Substitutions in a minibinder against an HNH nuclease domain-containing protein

The target was an HNH nuclease domain-containing protein from Azospirillum.

Target sequence: MSRSKLARRRQRLAKFQDDCCFLCGKPLGIEDGGADAPSTHHFIPLSKGGPCNALTNQVVAHRHCNQMIGDRMPTRKEWRRYLKIMWARGFVDTESDAV

Starting binder sequence: MSVYAELKRLIEEEADPDIDIFSMPPYRSKGSGDLTFYFDIYAADKDGNEERVEAISRKLRRLVEESSRRTGRPFRASIDVNYYSKDEELQ

A model of the two together, with the target as the first chain:
């Protein structure tokens, strides 16, 4: 997937988070490459078995926040935030979402 | 009834102030392509709740396995359990 296509996808995903970082809740930066730049955060870490390519395992966070969290499993508060985002994206109780 | 609806009902039936059961939308496993139903269970007071959490885990696995058999579709359950102390939750 091209860099511009990945960036547009991140922008779309960020809209469902009010353009705020999933991890800290503060606004995402506009500029690429900075600490506040949007980056893809795997909600269940890849090292813990989370799927790499499933959109349902992808949320948007600051690059810095994503680096600092490492491979920590989500907290209960983060789970509740994640589920609200999935509802906003239209991922509800359906098998058809699992392509 | 879809397996997703059955799982939601089970999770709602097992609701407890000390036990949170979280599930993400199912996804396909990278290697096998099996449809994976992932659950993350958080429970307070391990000594008081361990037996109940294990029963919930068995029910979730059984439901996924039975649904896989019934539909002929390759499903997999993946379950993580996390115990916490209520004292550590005083923020």
């Amino acid at each position: 997937m091209s860099r511009s296509k990945l960036a547009r996808r991140r922008q779309r995903l960020a809209k469902f988070q009010d353009d705020c970082c999933f991890l800290c809740g503060k606004p995402l930066g506009i500029e690429d490459g900075g600490a506040d730049a949007p980056s893809t955060h795997h909600f269940i870490p890849l090292s813990k078995g989370g799927p790499c390519n499933a959109l349902t395992n992808q949320v948007v966070a600051h690059r810095h926040c994503n680096q600092m969290i490492g491979d920590r499993m989500p907290t209960r508060k983060e789970w509740r935030r994640y589920l609200k985002i999935m509802w906003a994206r239209g991922f509800v109780d359906t098998e058809s979402d699992a392509v | 009834m879809s397996v997703y609806a059955e799982l939601k009902r089970l999770i709602e039936e097992e609701a407890d102030p000390d036990i949170d059961i979280f599930s993400m939308p199912p996804y396909r496993s990278k290697g096998s392509g099996d449809l994976t139903f992932y659950f993350d269970i958080y429970a307070a007071d391990k000594d008081g709740n361990e037996e109940r959490v294990e029963a919930i885990s068995r029910k979730l696995r059984r439901l996924v396995e039975e649904s896989s058999r019934r539909t002929g579709r390759p499903f997999r359950a993946s379950i993580d359990v996390n115990y916490y102390s209520k004292d550590e939750e005083l923020q």

All structures and changes in binding described here were predicted, not measured.

The first variant, Pro25→Met, was predicted to leave the binder holding the target far less tightly. In a binder loop, Pro25 had nestled against the target's Thr56, Tyr82, Met86 and Phe91, whereas methionine kept only Thr56 and Phe91. The compact ring probably fitted this largely hydrophobic patch while stiffening the loop. The starting design remained the current lead.

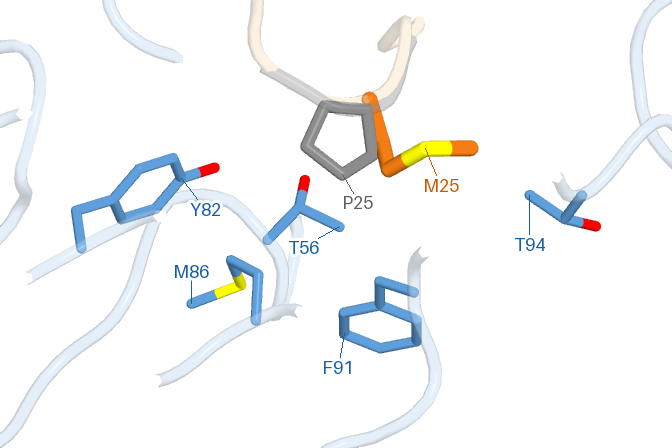
Pro25→Met, with the old side chain in gray, the new one in orange, and target residues including Thr56, Tyr82, Met86 and Phe91 in blue. In every panel, a dashed line is a polar contact in that particular model; the text follows the consensus of the predictions, so the two can differ.

For the variant with Arg73→Asn and Glu89→Tyr, predicted binding strength shrank sharply, and no reliable complex emerged. The binder's loop residue Arg73 had lacked a steady partner, but Glu89, in its third helix, had formed a salt bridge with target Arg76. Losing that charge pair seemed the likelier cause, though neither substitution was tried alone.

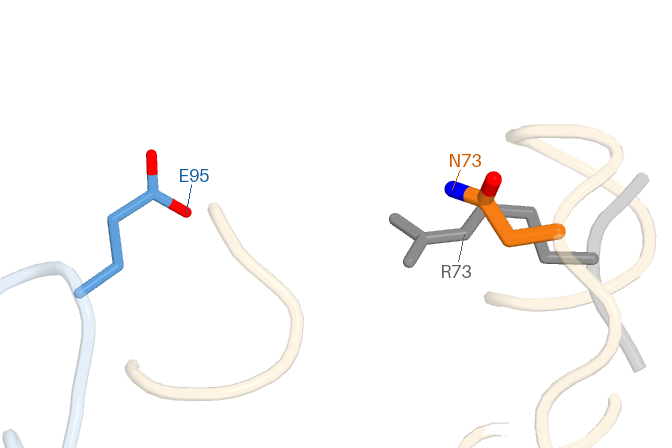
Arg73→Asn, shown with target Glu95.

Tyr38→Leu, in the binder's third strand, was computed to be strongly unfavorable. Leucine still touched the target's Ile44 and Trp79, while binder Asp20 lost its packing against target Arg76 and other contacts formed. This hardly explained so large a drop, though a branched side chain may have replaced the flat ring poorly.

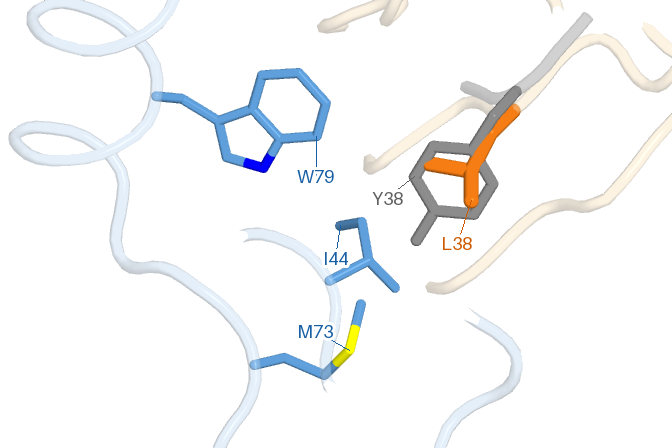
Tyr38→Leu beside target Ile44, Met73 and Trp79.

According to the structural model, Tyr27→Met with Tyr42→Met greatly decreased binding, leaving the binder's placement uncertain. Tyr27, in its second strand, had rested on target Pro51 and Ala54. Tyr42, in the third, had lain against target Arg76 and Trp79 and hydrogen-bonded to the backbone of Pro74. Methionine offered neither ring nor hydroxyl, and either loss could have mattered.

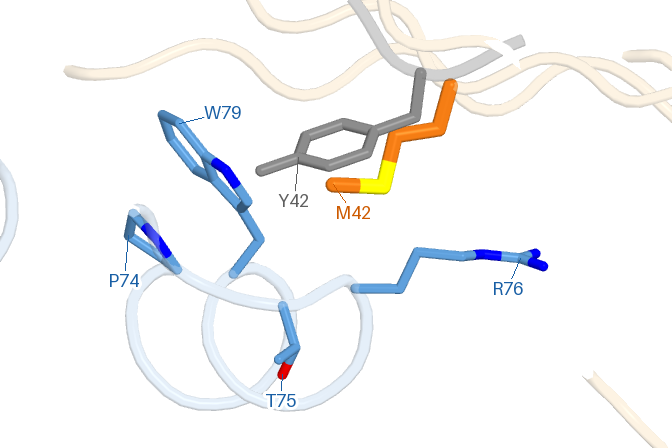
Tyr42→Met with target Pro74, Thr75, Arg76 and Trp79.

Leu35→Met with Phe75→Leu was predicted to leave the binder less tightly bound. These positions, in its third and fourth strands, had no consistent contact with the target before or after, so the contacts offered no explanation.

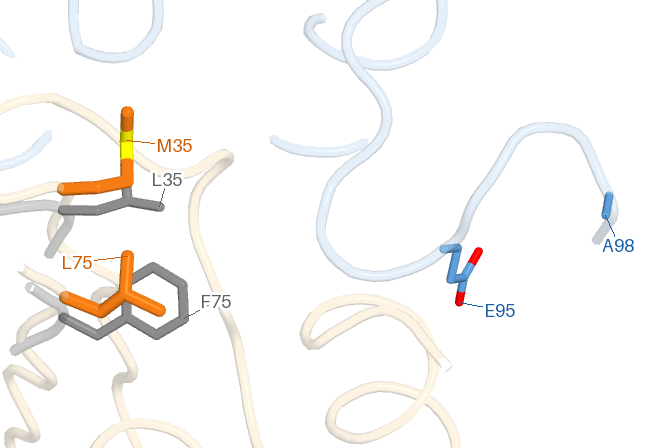
Leu35→Met and Phe75→Leu, shown with target Glu95 and Ala98.

For the variant pairing Phe22→Trp with Tyr42→Phe, modelled binding fell steeply, with no dependable pose. Phe22, in the binder's first strand, had sat against target Arg76, Trp79 and Arg80. Tryptophan may have been too bulky there, while phenylalanine at 42 lacked the hydroxyl for bonding to target Pro74. The two effects could not be separated.

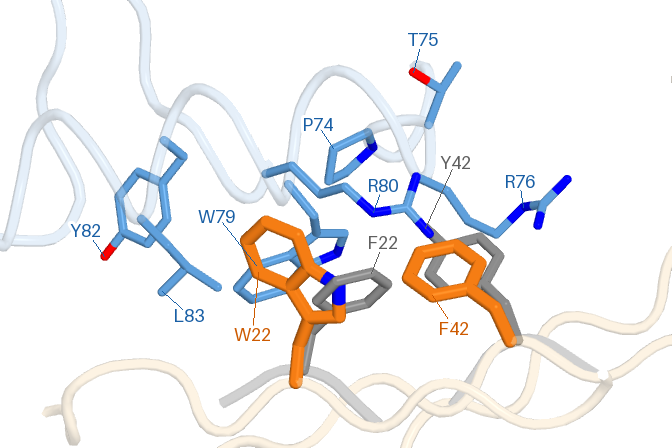
Phe22→Trp and Tyr42→Phe laid onto the earlier design's pose, with target residues including Pro74, Arg76, Trp79 and Arg80.

Tyr4→Phe, in the binder's first helix, had essentially no predicted effect and was not kept. Tyrosine had leaned on target Asp93 and Thr94, whereas phenylalanine found no lasting partner, suggesting that this packing contributed little.

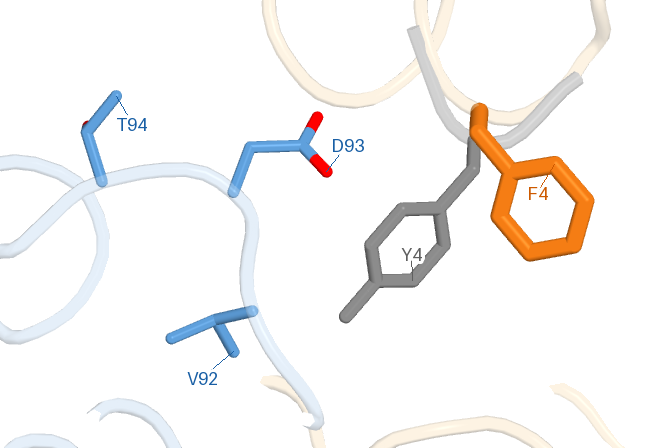
Tyr4→Phe with target Val92, Asp93 and Thr94.

In the structural model, Tyr4→Arg increased binding, and this variant became the current lead. In place of the tyrosine's packing, arginine only brushed the target's Phe91, Asp93 and Asp97. That target loop is acidic, so a positive charge may have helped at a distance, which neither neutral ring could do.

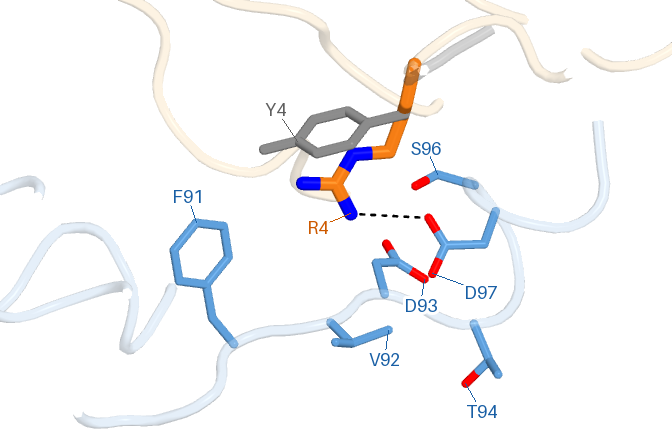
Tyr4→Arg with target residues including Phe91, Asp93 and Asp97.

Phe22→His with Arg73→Ser was expected to leave the binder far less tightly bound, and it could not be placed with confidence. Binder Arg73 had merely grazed target Val99, so suspicion fell on the loss of phenylalanine against target Arg76, Trp79 and Arg80, although this pair alone could not settle it.

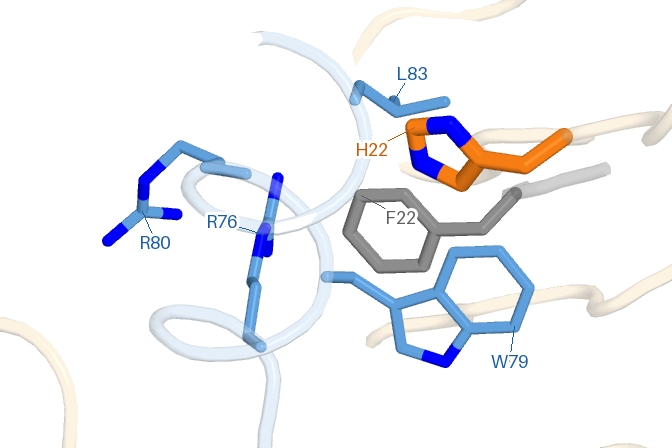
Phe22→His among target Arg76, Trp79, Arg80 and Leu83.

For the variant with Arg4→Phe and Tyr38→Phe, computed binding weakened. Binder Phe4 traded arginine's light contacts for packing against target Glu95, and Phe38 still met target Ile44 and Trp79. Since phenylalanine at 4 had earlier only matched tyrosine, losing arginine might have explained the decline, leaving the value of the Tyr38 hydroxyl unresolved.

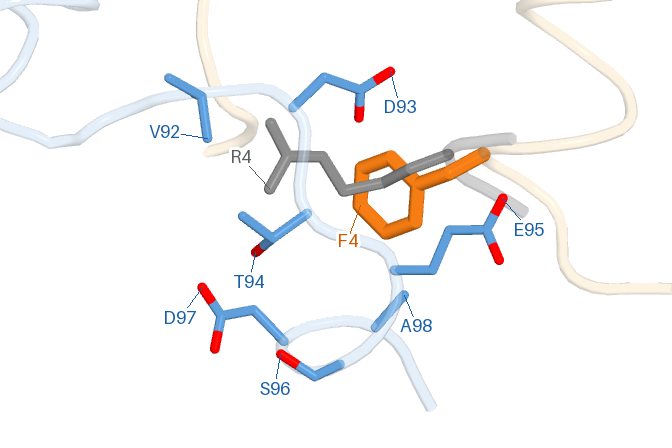
Arg4→Phe alongside the target stretch from Val92 to Ala98.

Phe22→Tyr was predicted to be unfavorable. The ring stayed against target Arg76 and Trp79 but lost Arg80, which also lost its salt bridge to binder Asp20. The added hydroxyl apparently disturbed a close fit and the neighboring charge pair.

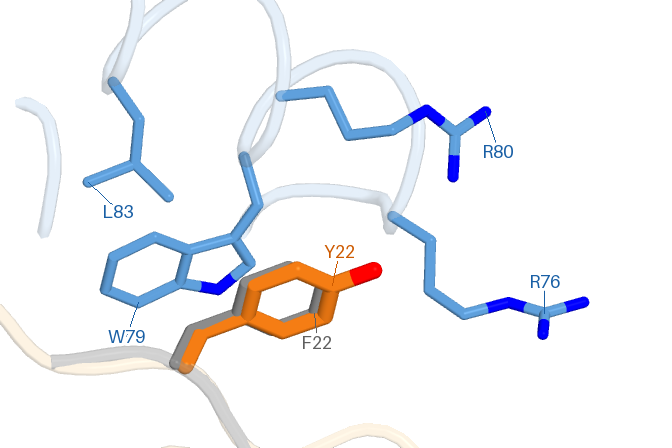
Phe22→Tyr with target Arg76, Trp79, Arg80 and Leu83.

According to the model, Tyr38→Gln decreased binding. Where tyrosine had packed against target Ile44 and Trp79, glutamine only skimmed Ile44 and Met73. Together with the leucine result, this suggested that the site preferred an aromatic ring and that hydrophobicity alone was insufficient.

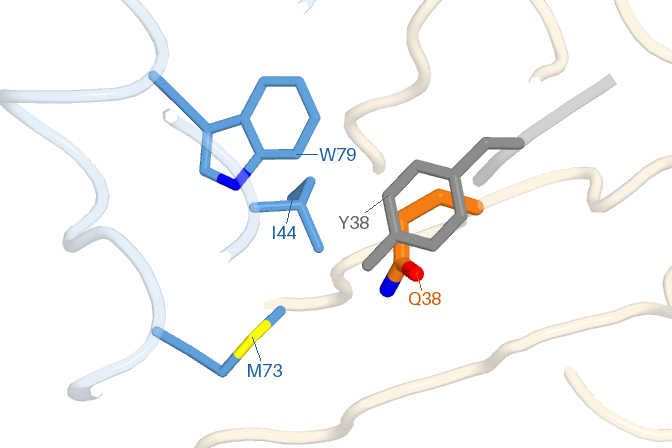
Tyr38→Gln beside target Ile44, Met73 and Trp79.

Arg28→Leu with Lys30→Glu was predicted to tighten binding, and both joined Arg4 in the current lead. Binder position 28, in the second strand, made no steady contact either way. In the following loop, where lysine had been unengaged, Glu30 lay against target Cys52 and hydrogen-bonded to the backbones of Cys52 and Asn53 and to the Asn53 side chain. Binder Arg4 also bonded to the backbone of target Ala98. The new bonds may have helped, as may shedding positive charge against a target that is basic overall.

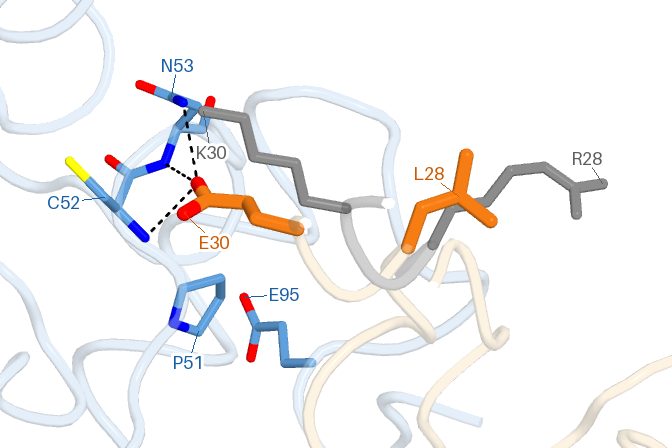
Lys30→Glu and Arg28→Leu with target Pro51, Cys52, Asn53 and Glu95.

For the Met24→Tyr variant, predicted binding dropped heavily, and no trustworthy pose remained. Met24 had reached from a binder loop to the target's Asn57, Trp79 and Tyr82. Flexible methionine presumably adapted to a space that a broad, rigid ring could not.

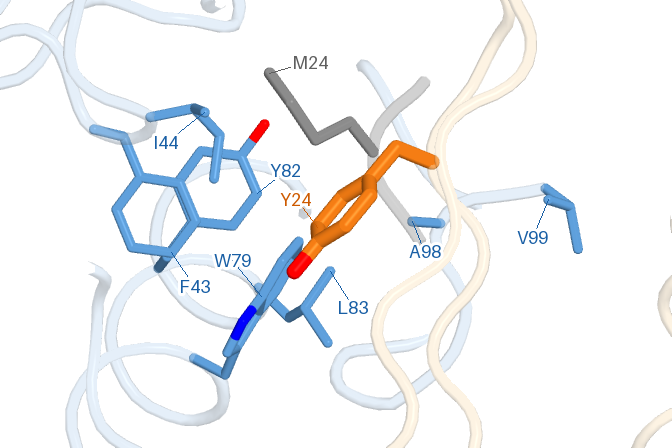
Met24→Tyr laid onto the earlier design's pose, with target residues including Ile44, Trp79 and Tyr82.

Phe22→His on its own was computed to be strongly unfavorable, again leaving the binding mode unresolved. Histidine was thus damaging without any change at binder position 73. Smaller and more polar than phenylalanine, it was probably a poor match for target Trp79 and the aliphatic stems of Arg76 and Arg80.

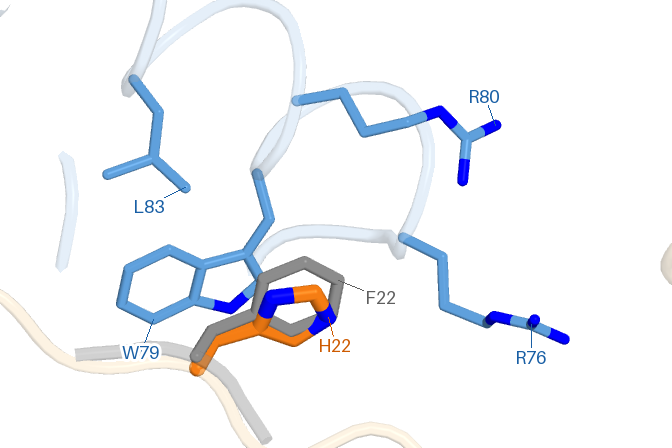
Phe22→His with target Arg76, Trp79, Arg80 and Leu83.

In the model, Asp34→Glu with Asp40→Gly increased binding, and both third-strand substitutions entered the current lead. Binder position 34 had no regular partner in either form. Asp40 had packed against and hydrogen-bonded to target Trp79, which glycine scarcely reached. Meanwhile, binder Phe22 gained target Leu83, binder Pro25 regained target Tyr82, and binder Arg4 moved its backbone bond from target Ala98 to Phe91. Removing a carboxylate that was costly to bury may have let the surfaces settle together, but neither substitution was isolated.

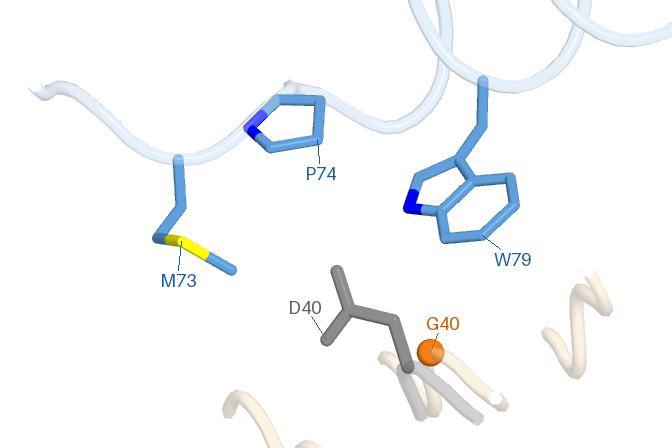
Asp40→Gly with target Met73, Pro74 and Trp79.

Leu35→Ala was predicted to leave binding about as tight and was not carried forward. The binder lost a faint touch on target Val99, and its Glu30 lost the packing against target Cys52 and the backbone bonds to Cys52 and Asn53. That this cost so little cautioned against crediting those contacts for the earlier gain.

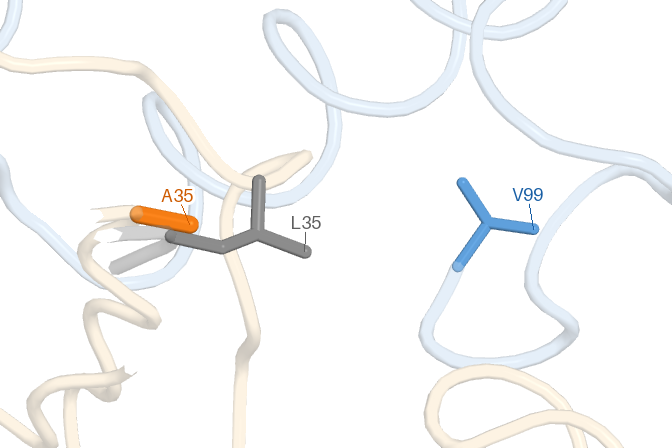
Leu35→Ala, shown with target Val99.

For the variant with Pro25→Gln and Tyr42→Asn, predicted binding shrank drastically. Binder Gln25 lost target Tyr82 and Met86, as methionine had. Binder Asn42 kept target Arg76 but gave up the packing against Trp79 and the hydrogen bonds to Pro74 and Trp79. The binder shifted, and its Arg4 and Glu30 also lost contacts. Both rings had probably helped seat it, though their shares were unknown.

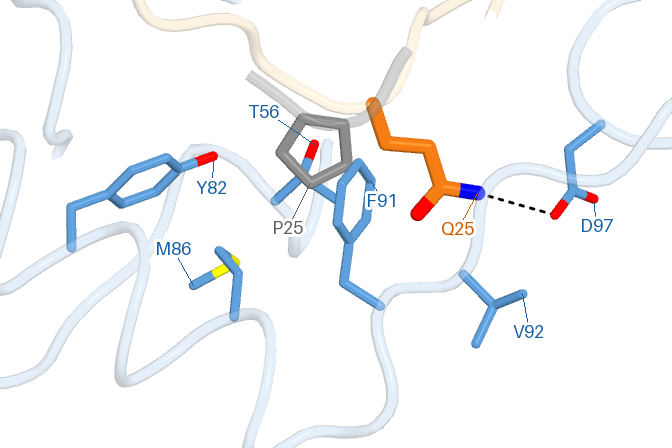
Pro25→Gln with target residues including Thr56, Tyr82, Met86 and Phe91.

The best design therefore carried Tyr4→Arg, Arg28→Leu, Lys30→Glu, Asp34→Glu and Asp40→Gly. It was predicted to bind far better than the start, with a confidently modelled interface.

Final binder sequence: MSVRAELKRLIEEEADPDIDIFSMPPYLSEGSGELTFYFGIYAADKDGNEERVEAISRKLRRLVEESSRRTGRPFRASIDVNYYSKDEELQ

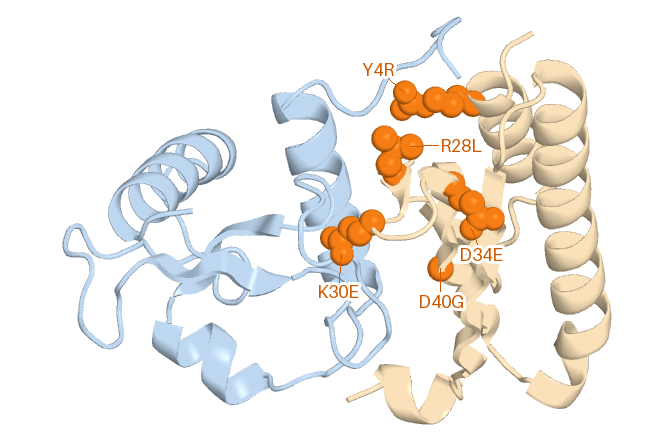
The whole final complex, with the target in pale blue, the binder in pale orange, and side chains that differ from the start as orange spheres.

The predictions favored a closely fitted hydrophobic surface around the target's Trp79 and Tyr82. On the binder, this meant phenylalanine at 22, flexible methionine at 24, proline at 25 and an aromatic ring at 38. Tyrosines at 27 and 42 also seemed worth keeping, although they were changed only in paired substitutions. Around this core, binder Asp20 and Glu89 formed salt bridges with target Arg76, binder Tyr84 hydrogen-bonded to it, and Asp20 also paired with target Arg80.

The predicted gains left those residues intact. They came from arginine at binder position 4, near the target's acidic loop, and from two pairs, Leu28 with Glu30 and Glu34 with Gly40. The predictions argued against larger or more polar rings at 22, tyrosine at 24, flexible replacements for Pro25, nonaromatic side chains at 38 and, less certainly, giving up the acid at 89.